Biochemist: The starting design is a 72-residue minibinder against a DNA-binding protein from Pseudomonadota, possibly a single domain of it.

Target: MKKYTELDRIIMEKIGVTPIPFHLLFSHDDIPAECKKIAMKEGKSEPFRILDRRLQALRKAGNIRSTSKGWVRT

Starting design: SDEESIKLLTKSVPKIAVTYTKLLLKEYPGKGGIEKAKKLVRKKIKEFKKEGAIRSQIYVAVYKKILEILSQ

In silico complex, binder last:
């Protein structure tokens, strides 16, 4: 809950009804910055890997779904 | 689905690589910064290849593309 709460919040703010692909999410300043902070705490993770993992977690939780054009809210 | 998310990530590889190259160059500014970035990228390629998972192979593709950009 604690270490990913802010990143997940920011991700959900940017994902709406219009599909948004991974690289556009990663191009916002706040998402790479939060990913970098978490990656440094974990020691070996890369920022874009952190984003990919959280997107998968949010998808499995039912909050978002993937489409051919990007991520959308469920 | 897992398959759809893998396809979406794979399709995004070139654009992820461009975006992350810009971030790496900000982290390694100045003379020799490109060579420091290349060194990190080569290290990450080896690490992800060892993992062997399909998403790790996509990450290898991202880093290989980054290496191409840094080498131009």
């Amino acid at each position: 809950m604690k270490k990913y709460t802010e990143l997940d919040r920011i991700i959900m703010e940017k994902i709406g009804v219009t599909p948004i692909p991974f690289h556009l999410l990663f191009s916002h300043d706040d998402i790479p910055a939060e990913c970098k902070k978490i990656a440094m705490k974990e020691g070996k993770s890369e920022p874009f890997r952190i984003l990919d993992r959280r997107l998968q977690a949010l998808r499995k939780a039912g909050n978002i779904r993937s489409t051919s054009k990007g991520w959308v809210r469920t | 689905s897992d398959e759809e998310s893998i396809k979406l990530l794979t399709k995004s590889v070139p654009k992820i690589a461009v975006t992350y190259t810009k971030l790496l160059l900000k982290e390694y500014p100045g003379k020799g910064g490109i060579e420091k970035a290349k060194k990190l990228v080569r290290k990450k390629i080896k690490e992800f290849k060892k993992e062997g998972a399909i998403r790790s192979q996509i990450y290898v593709a991202v880093y290989k593309k980054i290496l191409e950009i840094l080498s131009q």

How does it sit?

Structural biologist: Every structure and every verdict on binding here is computed rather than measured. The binder's first helix runs across the target's W71, F22, H23 and F26. Its second and third helices meet the target's E46, F48, R49 and D52, mixing aromatic packing with salt bridges. This is our initial baseline.

Biochemist: What does I16->F + Y20->H do to the binder?

Structural biologist: In helix 1, I16 rests on target F22 and H23, while Y20 touches target F26, P47 and F48 and hydrogen-bonds to E46. The prediction is essentially level, so the baseline stays. F16 additionally reaches target F26 and F48, but H20 only grazes them and loses the hydrogen bond. The effects may cancel.

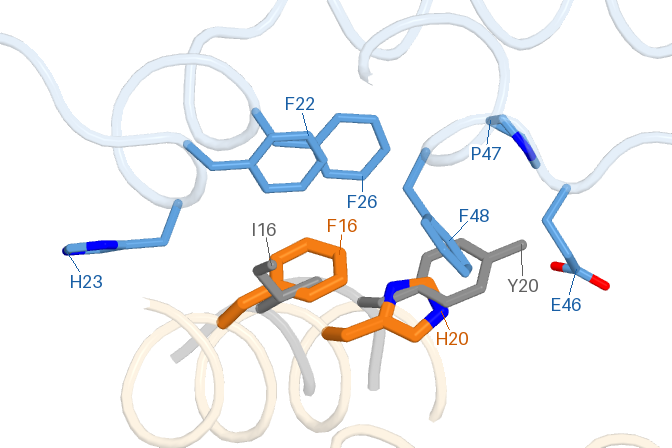
I16->F + Y20->H near target F22, H23, F26 and F48, with old side chains gray, new ones orange and target residues blue. Only one of the repeated predictions is pictured each time, with dashes for its possible hydrogen bonds; a bond that most other predictions lack is treated as absent in the text.

Biochemist: And D2->E + S12->N?

Structural biologist: Also in helix 1, D2 forms a salt bridge with target R59, and S12 brushes target F22 and H23. This design comes out ahead in the prediction and becomes the baseline. Both new residues make only faint contact, so they explain little directly. A new hydrogen bond from binder K11 to the target's S68 backbone may contribute.

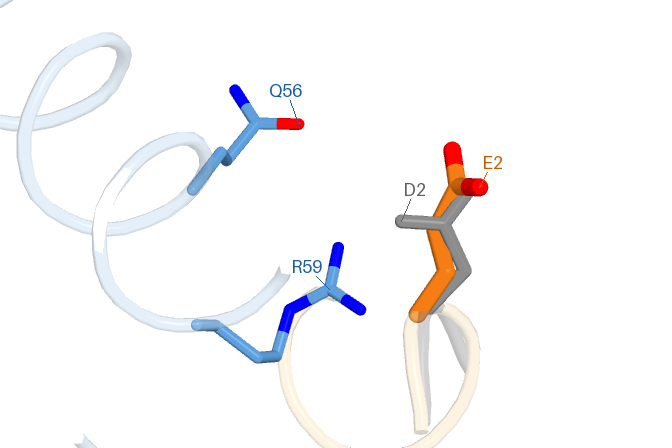
D2->E beside target Q56 and R59.

Biochemist: What about E51->L + R55->F?

Structural biologist: E51, in a loop, pairs with target R49; R55, in helix 3, pairs with target D52 and hydrogen-bonds to Q56. The predicted loss is large. L51 has no stable partner, F55 leans on target R49, and the binder shifts, losing its packing on target W71. Removing both salt bridges probably unsettles its alignment.

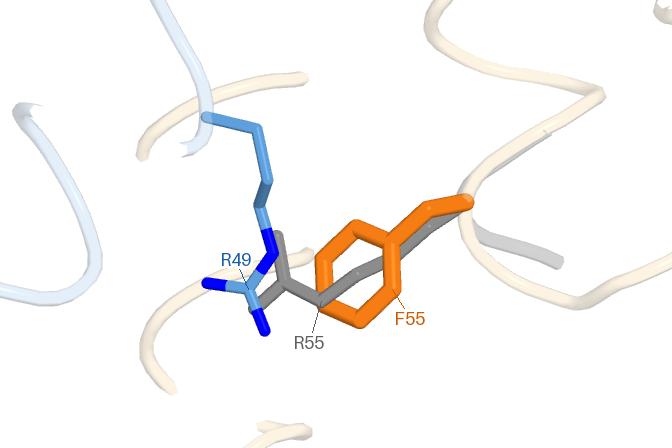
R55->F near target R49, with the old binder laid onto the new pose.

Biochemist: How does E2->M + L9->Y fare?

Structural biologist: E2 grazes target R59, and L9, further along helix 1, lies against target F22. This falls far behind in the prediction, with no reliable placement for the binder. Tyrosine may be too bulky for the leucine's space, but the substitutions aren't separated.

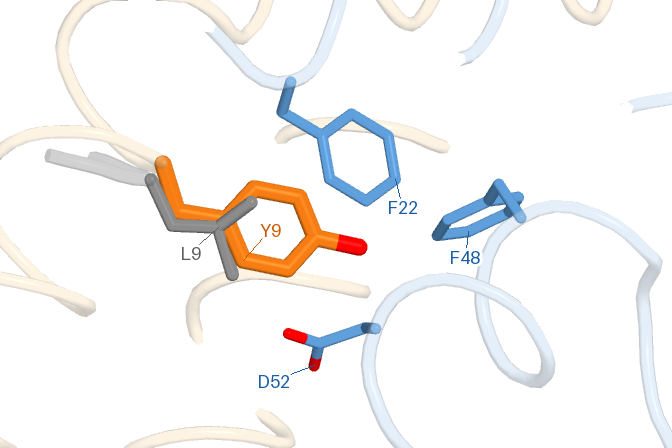
L9->Y with target F22, F48 and D52.

Biochemist: And E2->W + S5->R?

Structural biologist: Near E2 and its light contact with target R59, S5 sits against target W71 and makes a backbone hydrogen bond with S66. The result is a large predicted loss. The binding arrangement is uncertain, though two big side chains could plausibly crowd this end of helix 1.

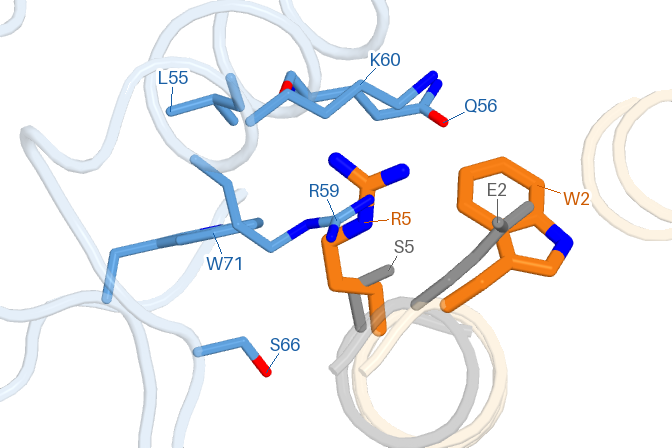
E2->W + S5->R laid onto the earlier pose, near target Q56, R59, S66 and W71.

Biochemist: What happens with L8->N + R55->M?

Structural biologist: L8 in helix 1 covers target G70 and W71, while R55 engages target D52 and Q56. The prediction puts this far behind. N8 merely skims target D52 and Q56, and M55 settles against target R49. Giving up a hydrophobic contact and a salt bridge together is the likely cost.

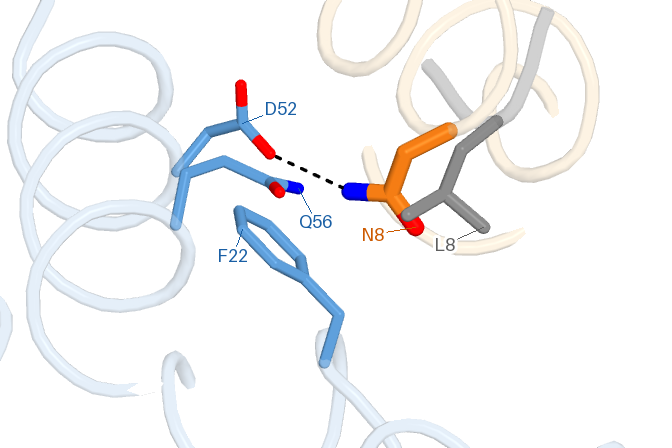
L8->N near target F22, D52 and Q56, with the old binder laid onto the new pose.

Biochemist: And L8->N + Y59->D?

Structural biologist: L8 has that same patch, and Y59 in helix 3 lies across target F48, R49 and D52, hydrogen-bonding to D52. Again there is a large predicted loss, this time without a trustworthy pose. Aspartate removes the ring and could repel target D52, though L8->N may also be responsible.

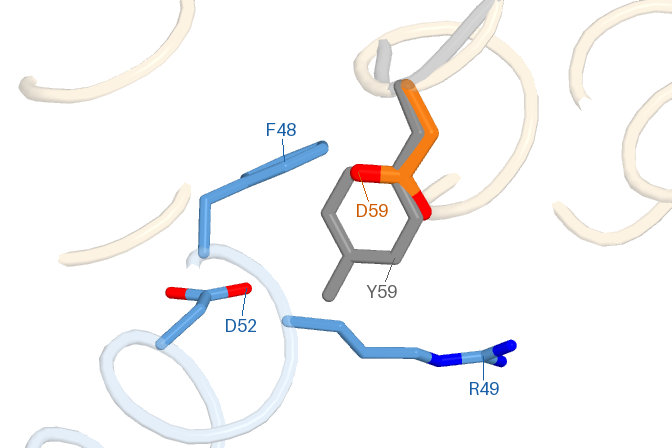
Y59->D laid onto the earlier pose, beside target F48, R49 and D52.

Biochemist: What of K11->R + K15->V?

Structural biologist: Along helix 1, K11 hydrogen-bonds to the target's S68 backbone and K15 touches target H23. The design trails far behind in the prediction. Yet R11 keeps the bond and V15 keeps the packing, so the contacts don't explain it.

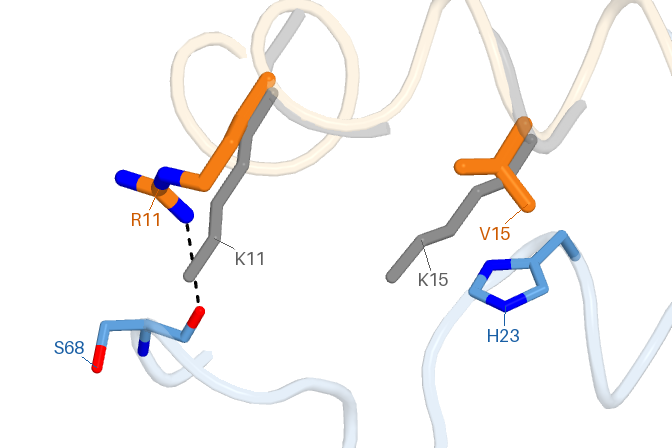
K11->R + K15->V with target H23 and S68.

Biochemist: How about N12->E + K15->D + K44->E?

Structural biologist: N12 lightly touches target P21 and H23, K15 rests on H23, and binder K44 in helix 2 forms a salt bridge with target E46. This is a predicted gain, and all three enter the baseline. E12 fits against target P21 and F22 and hydrogen-bonds to the F22 and H23 backbone and the H23 side chain. D15 still touches H23, while E44 now faces a like charge in target E46. Glutamate's reach and ability to accept hydrogen bonds at position 12 may outweigh that repulsion, but no design isolates it.

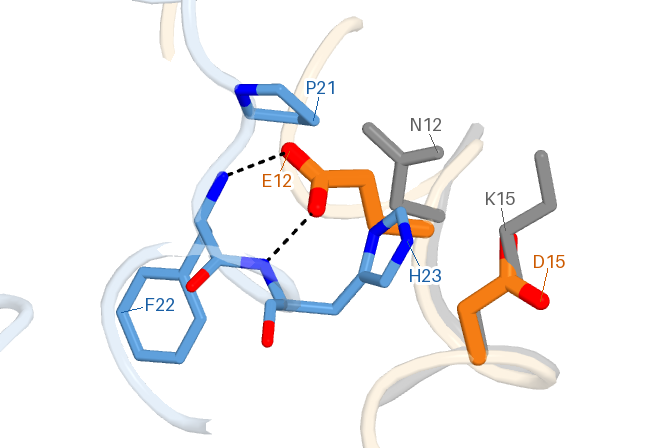
N12->E + K15->D beside target P21, F22 and H23.

Biochemist: What does I34->T + Y63->F do?

Structural biologist: I34 in helix 2 has no lasting target contact; Y63 in helix 3 meets target F48. The pair comes out ahead in the prediction and is carried forward. T34 stays out of contact, F63 touches target E46 and F48, and binder Y20 regains its hydrogen bond to E46. Dropping the hydroxyl may let these rings settle better, although position 34 could act indirectly.

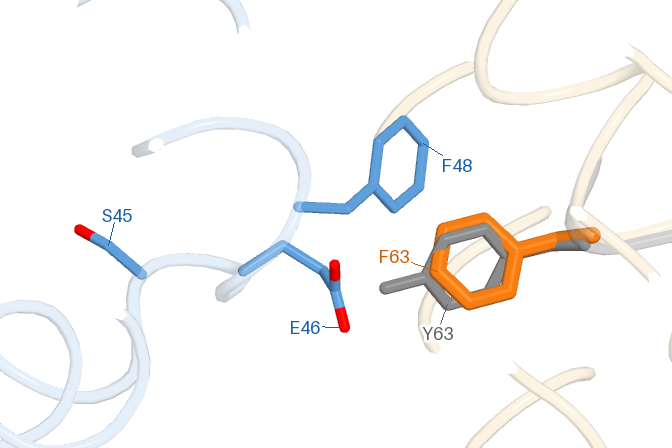
Y63->F near target S45, E46 and F48.

Biochemist: And L23->E + K64->E?

Structural biologist: L23 in helix 1 nestles against target F26 and P32, while K64 in helix 3 has no regular target partner. A large predicted loss follows. E23 touches the same residues and E64 gains none. Placing a carboxylate against a nonpolar patch probably costs it water without offering a polar partner.

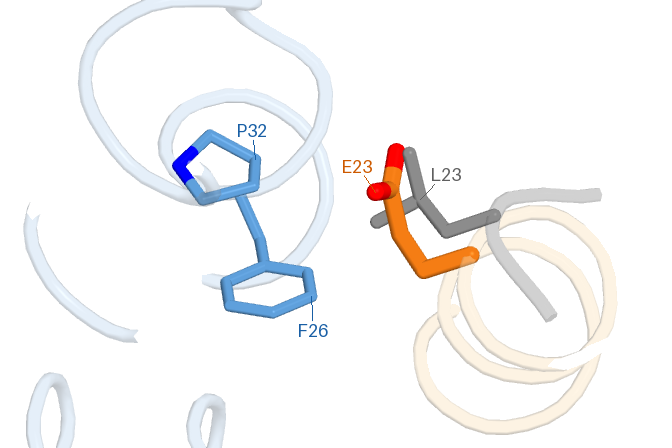
L23->E against target F26 and P32.

Biochemist: What about L9->I + Y59->F?

Structural biologist: L9 contacts target F22, and Y59 spans target F48, R49 and D52, with its hydrogen bond to D52. The prediction drops sharply. Both replacements keep their packing partners, but F59 cannot make that bond. The missing hydroxyl is a plausible cause, as is a poorer fit for the differently branched isoleucine.

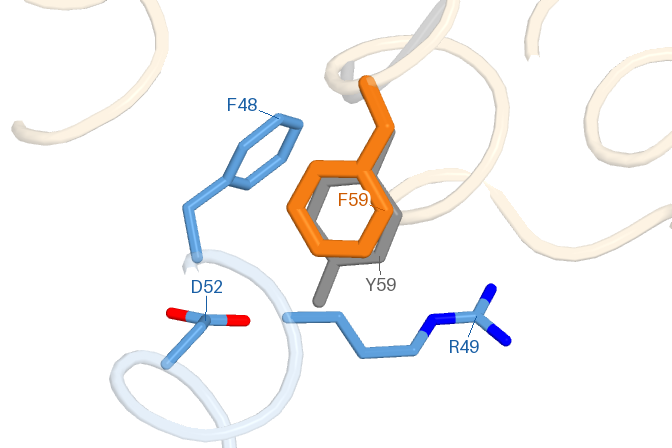
Y59->F with target F48, R49 and D52.

Biochemist: And K7->E + K65->I?

Structural biologist: These lysines, in helices 1 and 3, make no consistent contact with the target. The prediction is about even, and the baseline is kept. Neither replacement engages the target, which probably explains it, although binder K11 loses its bond to target S68.

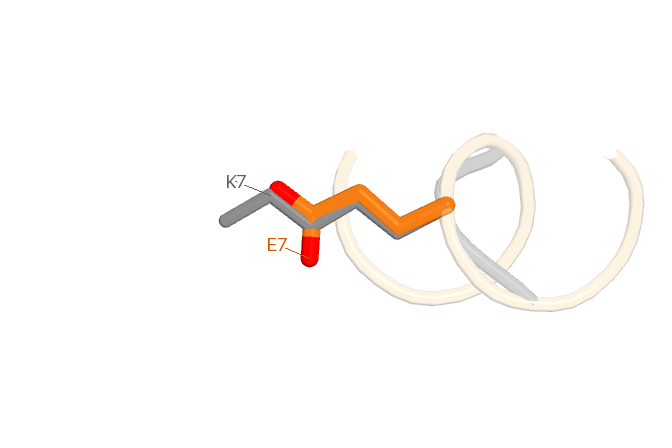
K7->E, with no target residue close enough to draw.

Biochemist: How does K11->I + E27->K + K64->E fare?

Structural biologist: K11 bonds to the target's S68 backbone, E27 in helix 1 pairs with target K36, and K64 lacks a target partner. This brings a large predicted loss. None of the new residues holds a target contact. Reversing the charge facing K36 is a likely contributor, possibly alongside the lost hydrogen bond.

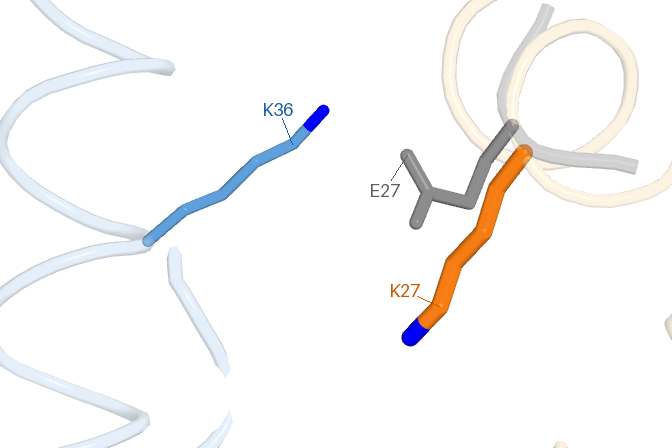
E27->K near target K36.

Biochemist: What happens with K11->I + L23->E?

Structural biologist: K11 reaches target S68, and L23 covers target F26 and P32. The design lands far behind in the prediction. I11 loses contact, E23 retains only P32, and binder L8 comes off target W71. Both designs containing E23 suggest that charge suits this patch poorly, though neither tests it alone.

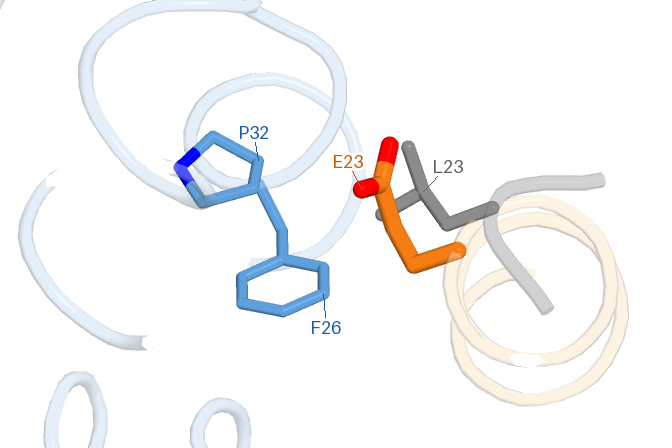
L23->E beside target F26 and P32.

Biochemist: And E12->S + F48->Y?

Structural biologist: E12 hydrogen-bonds to target F22 and H23, and the binder's own F48, in helix 2, lies against target E46 and R49. The outcome is a predicted loss. Y48 adds a hydrogen bond to E46, but binder Y20 loses its own. S12 makes no stable contact, and nearby packing on target F22 and H23 thins. Serine is probably too short to replace glutamate's network.

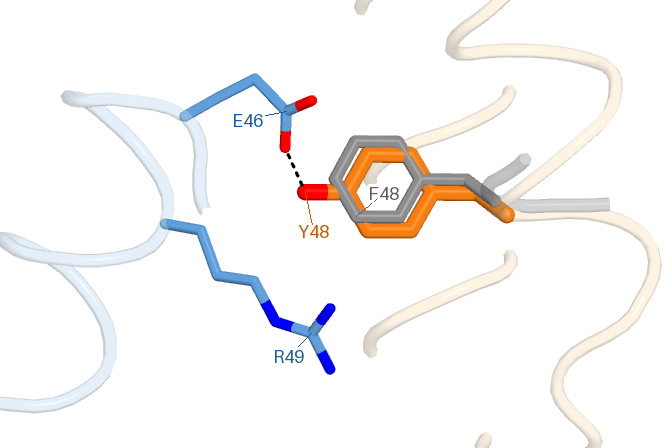
Binder F48->Y with target E46 and R49.

Biochemist: Which design is best overall?

Structural biologist: The one carrying D2->E + S12->E + K15->D + I34->T + K44->E + Y63->F. It shows a large predicted gain over the start, with a confidently modelled interface.

Final design: SEEESIKLLTKEVPDIAVTYTKLLLKEYPGKGGTEKAKKLVRKEIKEFKKEGAIRSQIYVAVFKKILEILSQ

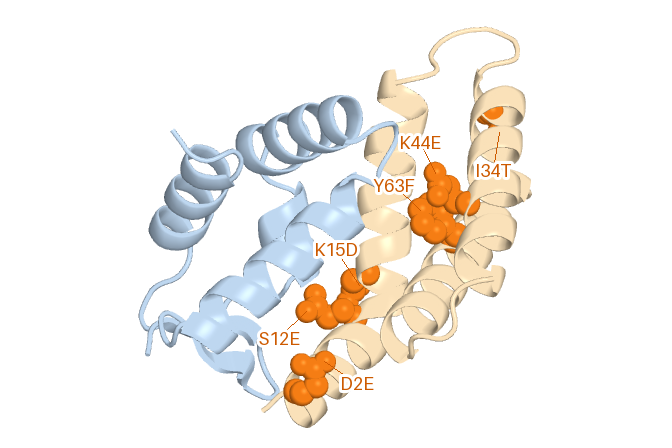
The final complex, with the target pale blue, the binder pale orange and side chains that differ from the start as orange spheres.

Biochemist: So what does this target want from a binder?

Structural biologist: Since substitutions come in groups, individual preferences are inferences. The predictions favor a nonpolar stripe along helix 1: L8 on target W71, L9 and I16 on target F22, and L23 on target F26 and P32. Around it they favor a small residue at binder position 5, glutamate at 12 to reach the target's F22 and H23 backbone, and glutamate at 27 facing target K36.

Around the target's F48, they favor aromatic rings at binder positions 20, 59 and 63: tyrosine at 20 and 59 to hydrogen-bond with target E46 and D52, and phenylalanine at 63. Binder E51 and R55 complement the charges of target R49 and D52. The predictions argue against crowding the start of helix 1, putting polar or charged groups at 8 or 23, and stripping the polar groups from 12, 27, 51, 55 or 59.